Q: What is the target, and where does this minibinder sit on it? These are the starting sequences.

Target: MKPTDRPAEMPLSDFLCFAVYSTNLAFGKAYKPMLEALGLTYSQYIAIVALREEDAQTVSGLGEKLFLESNTLTPMLKKLEAMGYVERRRDPEDERQVRVSLTKSGRRLREKCLKMDLTDATALAANEFAKLQKQIVSLRENLIKHVQGR

Binder: SNEAERVVDEAEESLSPEAREHAKSFRPALIPSGEDNSPPVVLERARQMVEQVRAALARAASGEEEADEELLEFYRGGLELAERVVERLRAQ

Predicted complex (target, then binder):
């Protein structure tokens, strides 16, 4: 009987977690020219898109929506406020909470952000794009459940 | 107009490299594409930005809001740009 060899180790390029990580970096690079023209980081862009004109959101609620901790989100929102794009104010019904809304300039910036579209750059047909997006969301939700259920 | 855009460009170029990097994020707030960018309008935006950023720096200094050194450098870069824009546009 031959000695059992260990299976060949999987290369990093086959790791799903690395595929996701490197795809995120690629999105950042693809958006970079437009973001530089607007003076935004990728995370600030996502936050601007997530904010709605009619709904002042709590910082905690926005953090849940964006999957960001408050220690990351708060400095980001302060920068957006300093640039004149958001207003932060104490929640009149719960003074421990801060509410965030877009300014007039922030709403105009958001309109420009919504015109940014990299769908064609993915080279995916519309149905494959939708399927991939749902699969990535499902993966994310499974990982969140695992962490919380531990 | 192109006049205010040139003033903002000159103000930005006059900054140190570190301050200039942070100021890039404030430039589109001063001269947004497709908007009225006449000198009086840009002057008013720059004045409002000075007031807003000074208030943010004051809150950080008093301990009312936490700010790490990176955030303070961001505020200082924006303030420097806005102050130079106000100064240059007032001189006209």
């Amino acid at each position: 009987m031959k000695p059992t060899d260990r299976p060949a180790e999987m290369p990093l390029s086959d790791f799903l977690c690395f595929a996701v990580y490197s795809t995120n970096l690629a999105f950042g690079k693809a958006y970079k020219p437009m973001l530089e023209a607007l003076g935004l980081t990728y995370s600030q862009y996502i936050a601007i898109v997530a904010l709605r004109e009619e709904d002042a959101q709590t910082v905690s609620g926005l953090g849940e929506k964006l999957f960001l901790e408050s220690n990351t989100l708060t400095p980001m929102l302060k920068k957006l406020e300093a640039m004149g794009y958001v207003e932060r104010r104490r929640d009149p019904e719960d003074e421990r909470q801060v509410r965030v809304s877009l300014t007039k300039s922030g709403r105009r910036l958001r309109e420009k952000c919504l015109k940014m579209d990299l769908t064609d750059a993915t080279a995916l047909a519309a149905n494959e794009f939708a399927k991939l997006q749902k699969q990535i969301v499902s993966l994310r939700e499974n990982l969140i459940k695992h962490v919380q259920g531990r | 107009s192109n006049e205010a855009e040139r003033v903002v460009d000159e103000a930005e170029e006059s900054l140190s490299p570190e301050a200039r990097e942070h100021a890039k994020s404030f430039r589109p707030a001063l001269i947004p594409s497709g908007e009225d960018n006449s000198p009086p309008v840009v002057l008013e935006r720059a004045r409002q930005m000075v007031e807003q950023v000074r208030a943010a720096l004051a809150r950080a200094a008093s301990g009312e809001e936490e700010a790490d050194e990176e955030l303070l450098e961001f505020y200082r870069g924006g303030l420097e740009l806005a102050e130079r824009v106000v100064e240059r546009l007032r001189a006209q």

A: The target is SarZ, a bacterial helix-turn-helix transcriptional regulator. Its site centres on the helical stretch from Lys78 to Met83, flanked by Leu38, Gly39, Arg88, Arg108 and Lys112. All structures and binding effects here are computed predictions, not measurements.

Q: Is mutating the binder's serine 33 to proline and glutamine 52 to arginine likely to hurt the interaction?

A: Yes, it is predicted to hurt badly, so the start remains the running best. Loop residue Ser33 grazes target Lys112, while Gln52 in helix 3 hydrogen-bonds to the target's Glu81 backbone and rests against Ala82. The mutant has no reliable placement, and this result alone cannot single out either mutation.

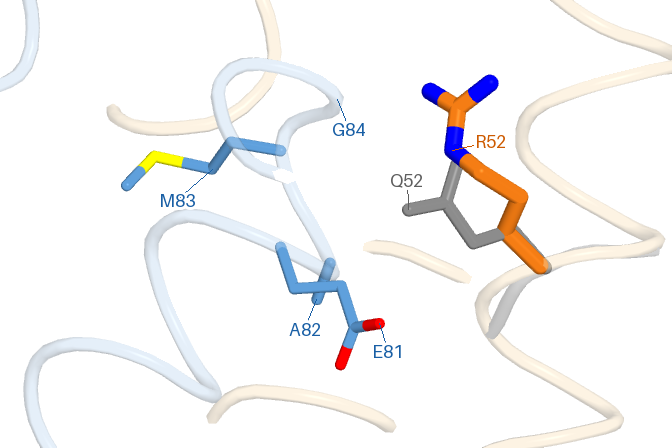
Glutamine 52 (gray) to arginine (orange), overlaid on the earlier pose, with target Glu81 to Gly84 in blue. Dashes in these pictures mark polar contacts in a single prediction; a bond that most other predictions lack is treated as absent in the text.

Q: Do lysine 24 to asparagine and proline 28 to threonine give the target a stronger partner than the running best?

A: No, a far weaker predicted partner, with no dependable pose. In helix 2, Lys24 only brushes target Gly39, but Pro28 nestles against target Leu38 and Gly39. Losing that compact ring may spoil the fit, though the mutations are not tested apart.

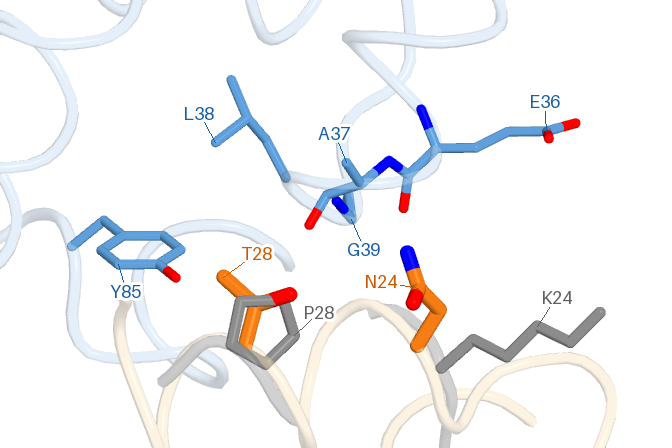
Proline 28 to threonine and lysine 24 to asparagine, overlaid on the earlier pose near target Leu38 and Gly39.

Q: Characterise the binding outcome of proline 32 to glutamate with glutamate 35 to serine.

A: Severely impaired predicted binding. In the binder's loop, Pro32 skims target Lys112 and Glu35 forms a salt bridge with target Arg108. Neutral serine cannot replace that charge pair, a plausible cost, although the mutant's own contacts are too uncertain to read.

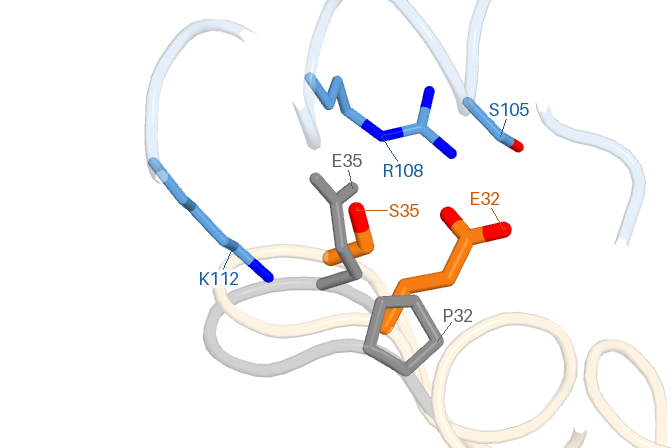
Glutamate 35 to serine and proline 32 to glutamate, overlaid on the earlier pose near target Arg108 and Lys112.

Q: Which direction does affinity move with serine 33 to glutamate and phenylalanine 74 to glutamine?

A: Upward, in the prediction, making this the running best. Glu33 gains a hydrogen bond from its backbone to target Lys112, and its charge may suit that basic neighbourhood. In helix 4, Gln74 keeps phenylalanine's contact with target Lys79 but loses Met83. Binder Ser25 and Phe26 also pick up target Lys79, and binder Pro28 reaches target Ala37. Neither mutation earns sole credit.

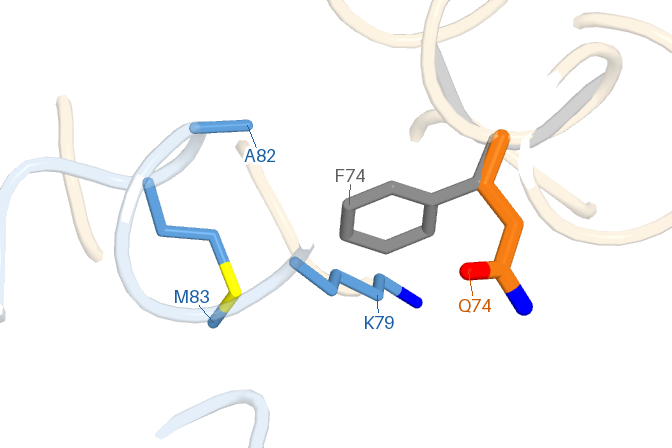
Phenylalanine 74 to glutamine, with target Lys79, Ala82 and Met83.

Q: With glutamate 12 to leucine and methionine 49 to arginine, is binding tightened or loosened?

A: Greatly loosened, by the look of the prediction, which finds no convincing pose. Glu12 in helix 1 has no lasting target contact, and Met49 in helix 3 lightly touches target Ala82 and Met83. A charge beside that nonpolar patch may be costly, but these contacts settle little.

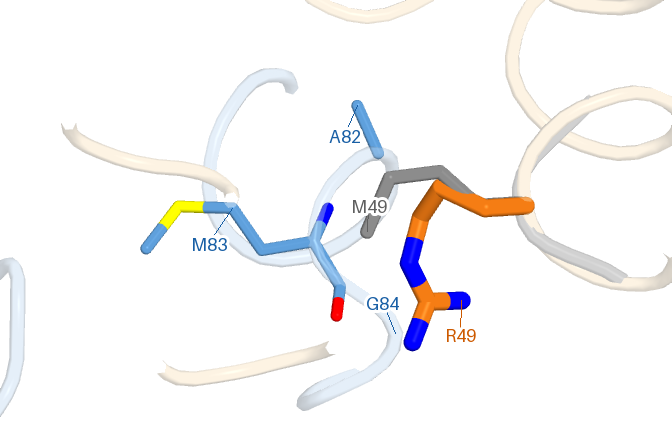
Methionine 49 to arginine, overlaid on the earlier pose near target Ala82, Met83 and Gly84.

Q: Are glutamate 66 to arginine and tyrosine 75 to glutamate likely to hurt the interaction?

A: Yes, they are expected to. Loop position 66 keeps its backbone hydrogen bond to target Lys78. In helix 4, however, Tyr75 lies against target Ala82, which Glu75 scarcely reaches, so lost ring packing may contribute. Binder Gln52 also stops packing against target Glu81.

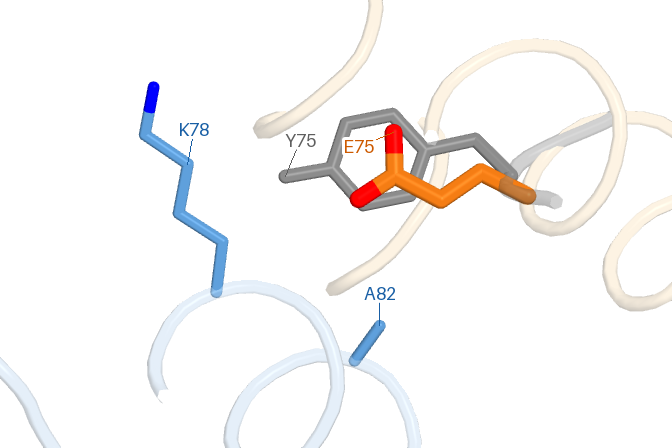
Tyrosine 75 to glutamate, with target Lys78 and Ala82.

Q: Do proline 32 to tyrosine and tyrosine 75 to methionine make a stronger partner?

A: No, a much weaker one in the model, without a trustworthy pose. The mutations remove a rigid proline beside target Lys112 and an aromatic ring on target Ala82. Either loop shape or packing could suffer.

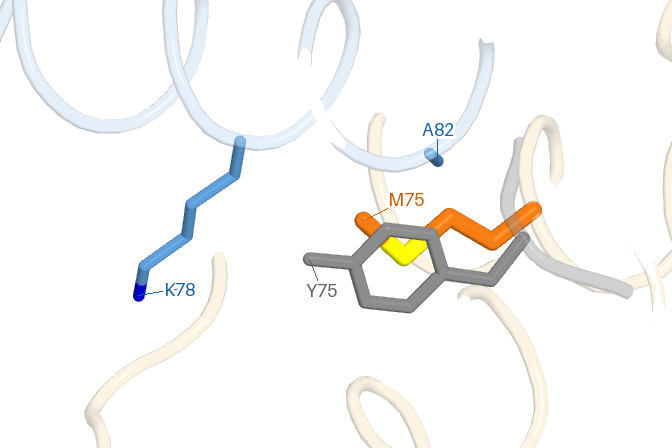
Tyrosine 75 to methionine, with target Lys78 and Ala82.

Q: Characterise the outcome of glutamate 33 to leucine with tyrosine 75 to phenylalanine.

A: Impaired binding, as computed. Leu33 retains the backbone hydrogen bond to target Lys112, and Phe75 contacts target Lys78 as well as Ala82, though binder Gln52 loses its packing against target Glu81. The contacts offer no clear explanation; the missing charge or hydroxyl may matter.

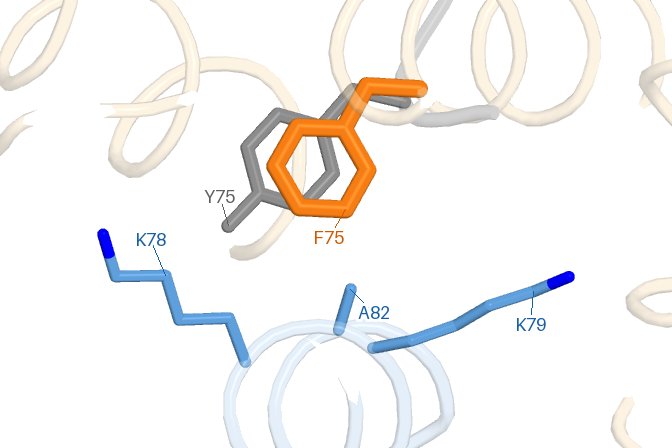
Tyrosine 75 to phenylalanine, with target Lys78, Lys79 and Ala82.

Q: Which way does affinity move with glutamine 52 to arginine and glutamine 74 to phenylalanine?

A: Sharply upward, as predicted, and this becomes the running best. Where Gln52 hydrogen-bonds to the target backbone at Glu81, Arg52 does so at Glu81, Ala82 and Met83 and lies against Gly84. Arginine plausibly suits the exposed carbonyls at this helix end. Restored Phe74 regains target Met83, and binder Glu70 pairs with target Lys79, which binder Ser25 and Phe26 release. The earlier Arg52 mutant differs from this one only in having proline instead of glutamate at 33, so that position accounts for the gulf between them.

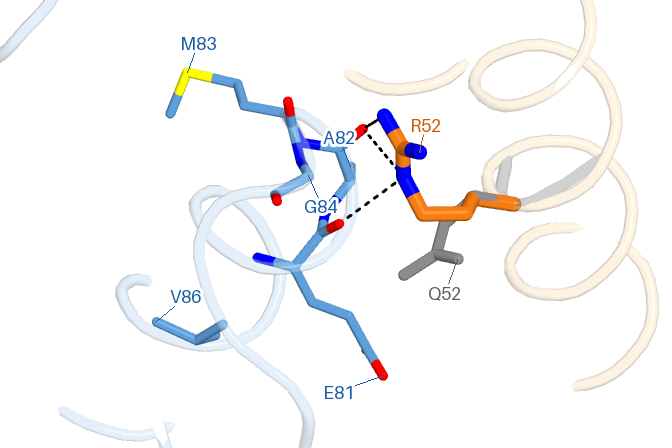
Glutamine 52 to arginine, with target Glu81, Ala82, Met83 and Gly84.

Q: With proline 28 to isoleucine and alanine 29 to leucine, is binding tightened or loosened?

A: Loosened a great deal, going by the model. Leu29 presses against target Met83 and Tyr85, which alanine hardly reaches, while Ile28 keeps target Leu38 but loses Gly39. The hydrogen bonds from binder Glu33 to target Lys112 and binder Arg52 to target Glu81 also vanish, suggesting that extra bulk on helix 2 shifts the interface.

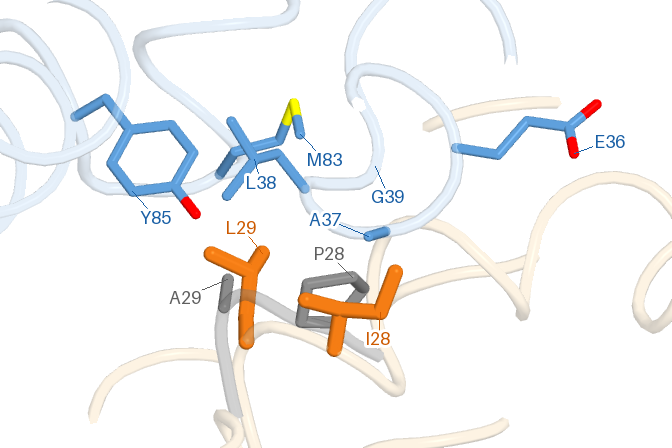
Proline 28 to isoleucine and alanine 29 to leucine, with target Leu38, Gly39, Met83 and Tyr85.

Q: Are glutamate 65 to aspartate and phenylalanine 74 to valine likely to hurt?

A: Yes, predicted binding falls. Loop residue Asp65 keeps the salt bridge to target Arg88 and adds Lys78. Val74 still touches target Lys79 but misses Met83, and binder Glu70 loses its bridge to that lysine. Those losses may outweigh the gain.

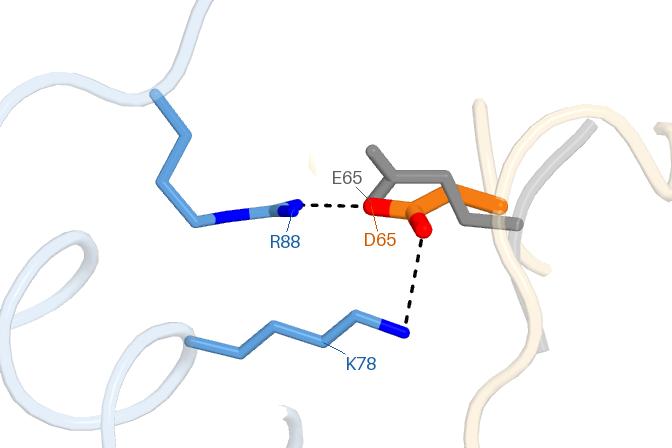
Glutamate 65 to aspartate, with target Lys78 and Arg88.

Q: Do glutamate 65 to arginine and tyrosine 75 to phenylalanine give the target a stronger partner?

A: No, a far weaker one is predicted, in a different pose. Position 65 leaves target Arg88 for Asp117, Thr119 and Asp120, and position 75 leaves target Ala82 for Met34 and Met116. Reversing the charge opposite Arg88 probably disfavours the original arrangement.

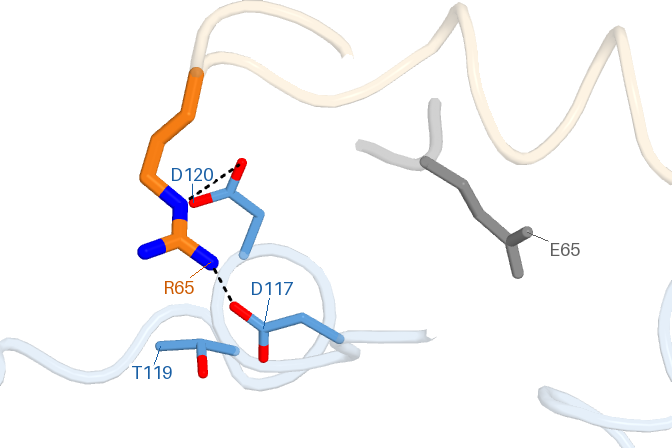
Glutamate 65 to arginine, with the old binder overlaid on the new pose near target Asp117, Thr119 and Asp120.

Q: Characterise the outcome of serine 25 to asparagine with glutamate 70 to aspartate.

A: Essentially unchanged predicted binding, so the running best stands. In helix 2, Asn25 turns a glancing contact with target Gly39 into a hydrogen bond to its backbone, without evident benefit. In helix 4, Asp70 preserves the salt bridge to target Lys79.

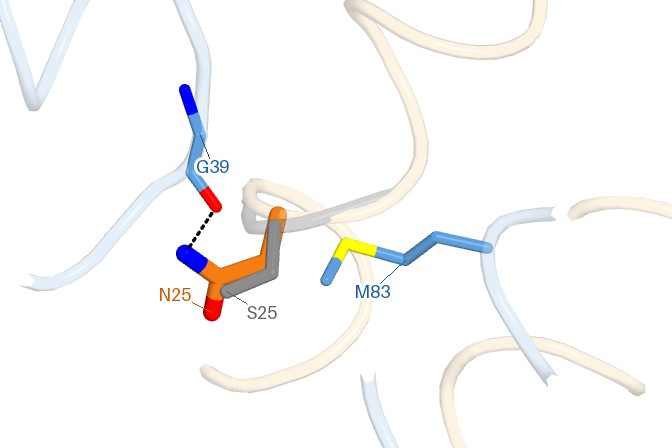
Serine 25 to asparagine, with target Gly39 and Met83.

Q: Where does affinity move with phenylalanine 26 to tyrosine and valine 41 to alanine?

A: Computed affinity stays about level, and neither mutation is kept. Either ring at 26 in helix 2 covers target Ala82 and Met83, and neither residue at 41 in helix 3 makes a persistent target contact.

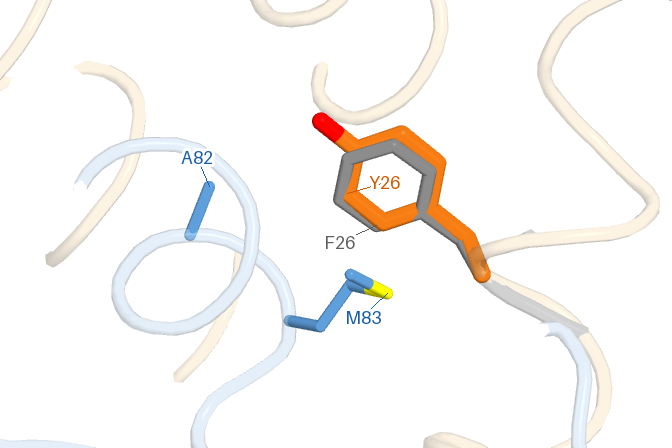
Phenylalanine 26 to tyrosine, with target Ala82 and Met83.

Q: With serine 25 to glutamine and glutamate 35 to aspartate, is binding tightened or loosened?

A: Seemingly neither, in the prediction, so the running best holds. Gln25 sits more fully against target Gly39. Asp35 gives up packing against target Arg108 but retains salt bridges to it and Lys112, suggesting that charge matters more than length here.

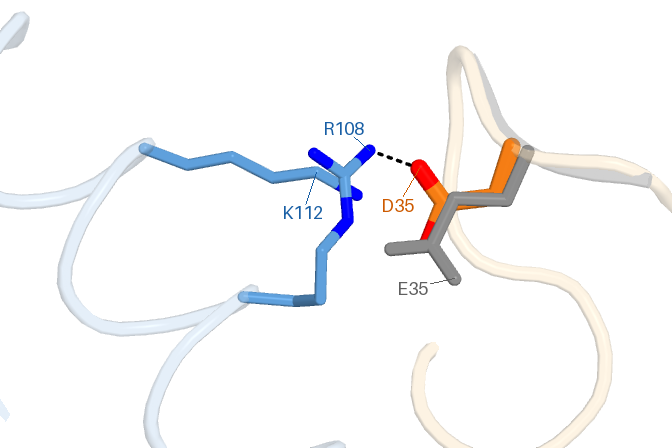
Glutamate 35 to aspartate, with target Arg108 and Lys112.

Q: Which design is best overall?

A: The one carrying serine 33 to glutamate and glutamine 52 to arginine, with Phe74 restored. It is predicted to bind far better than the start, with a confidently modelled interface.

Its sequence: SNEAERVVDEAEESLSPEAREHAKSFRPALIPEGEDNSPPVVLERARQMVERVRAALARAASGEEEADEELLEFYRGGLELAERVVERLRAQ

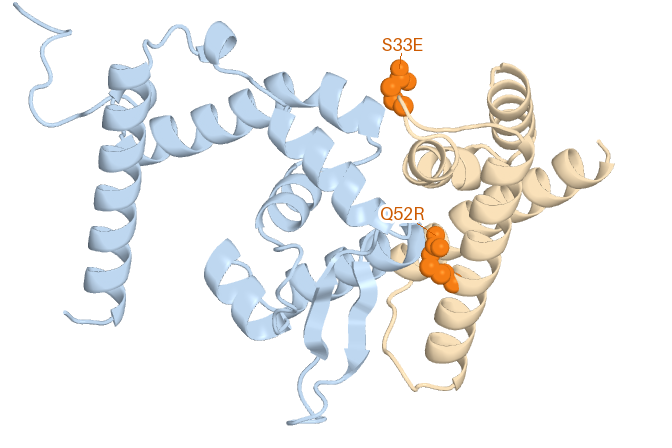
The final complex, with the target pale blue, the binder pale orange and side chains differing from the start as orange spheres.

Q: What does this target want from a binder?

A: The predictions favour arginine at binder position 52, bonding to the target backbone from Glu81 to Met83, together with glutamate at 33. Binder Phe26, Val53, Leu71, Phe74 and Tyr75 cover the target's Lys78 to Met83 stretch, while binder Pro28 fits against target Leu38 and Gly39. Tyrosine appears acceptable at 26.

Around that core, they favour complementary charges: binder Glu35 for target Arg108 and Lys112, Glu65 for target Arg88, Glu70 for target Lys79, and Arg59 for target Glu81. Aspartate seems to serve at 35 and 70.

They disfavour proline at binder position 33. More tentatively, since the mutations come in pairs, they argue against replacing Pro28, Pro32 or Tyr75, adding bulk at 29, removing the charge at 35, or placing arginine at 49 or 65.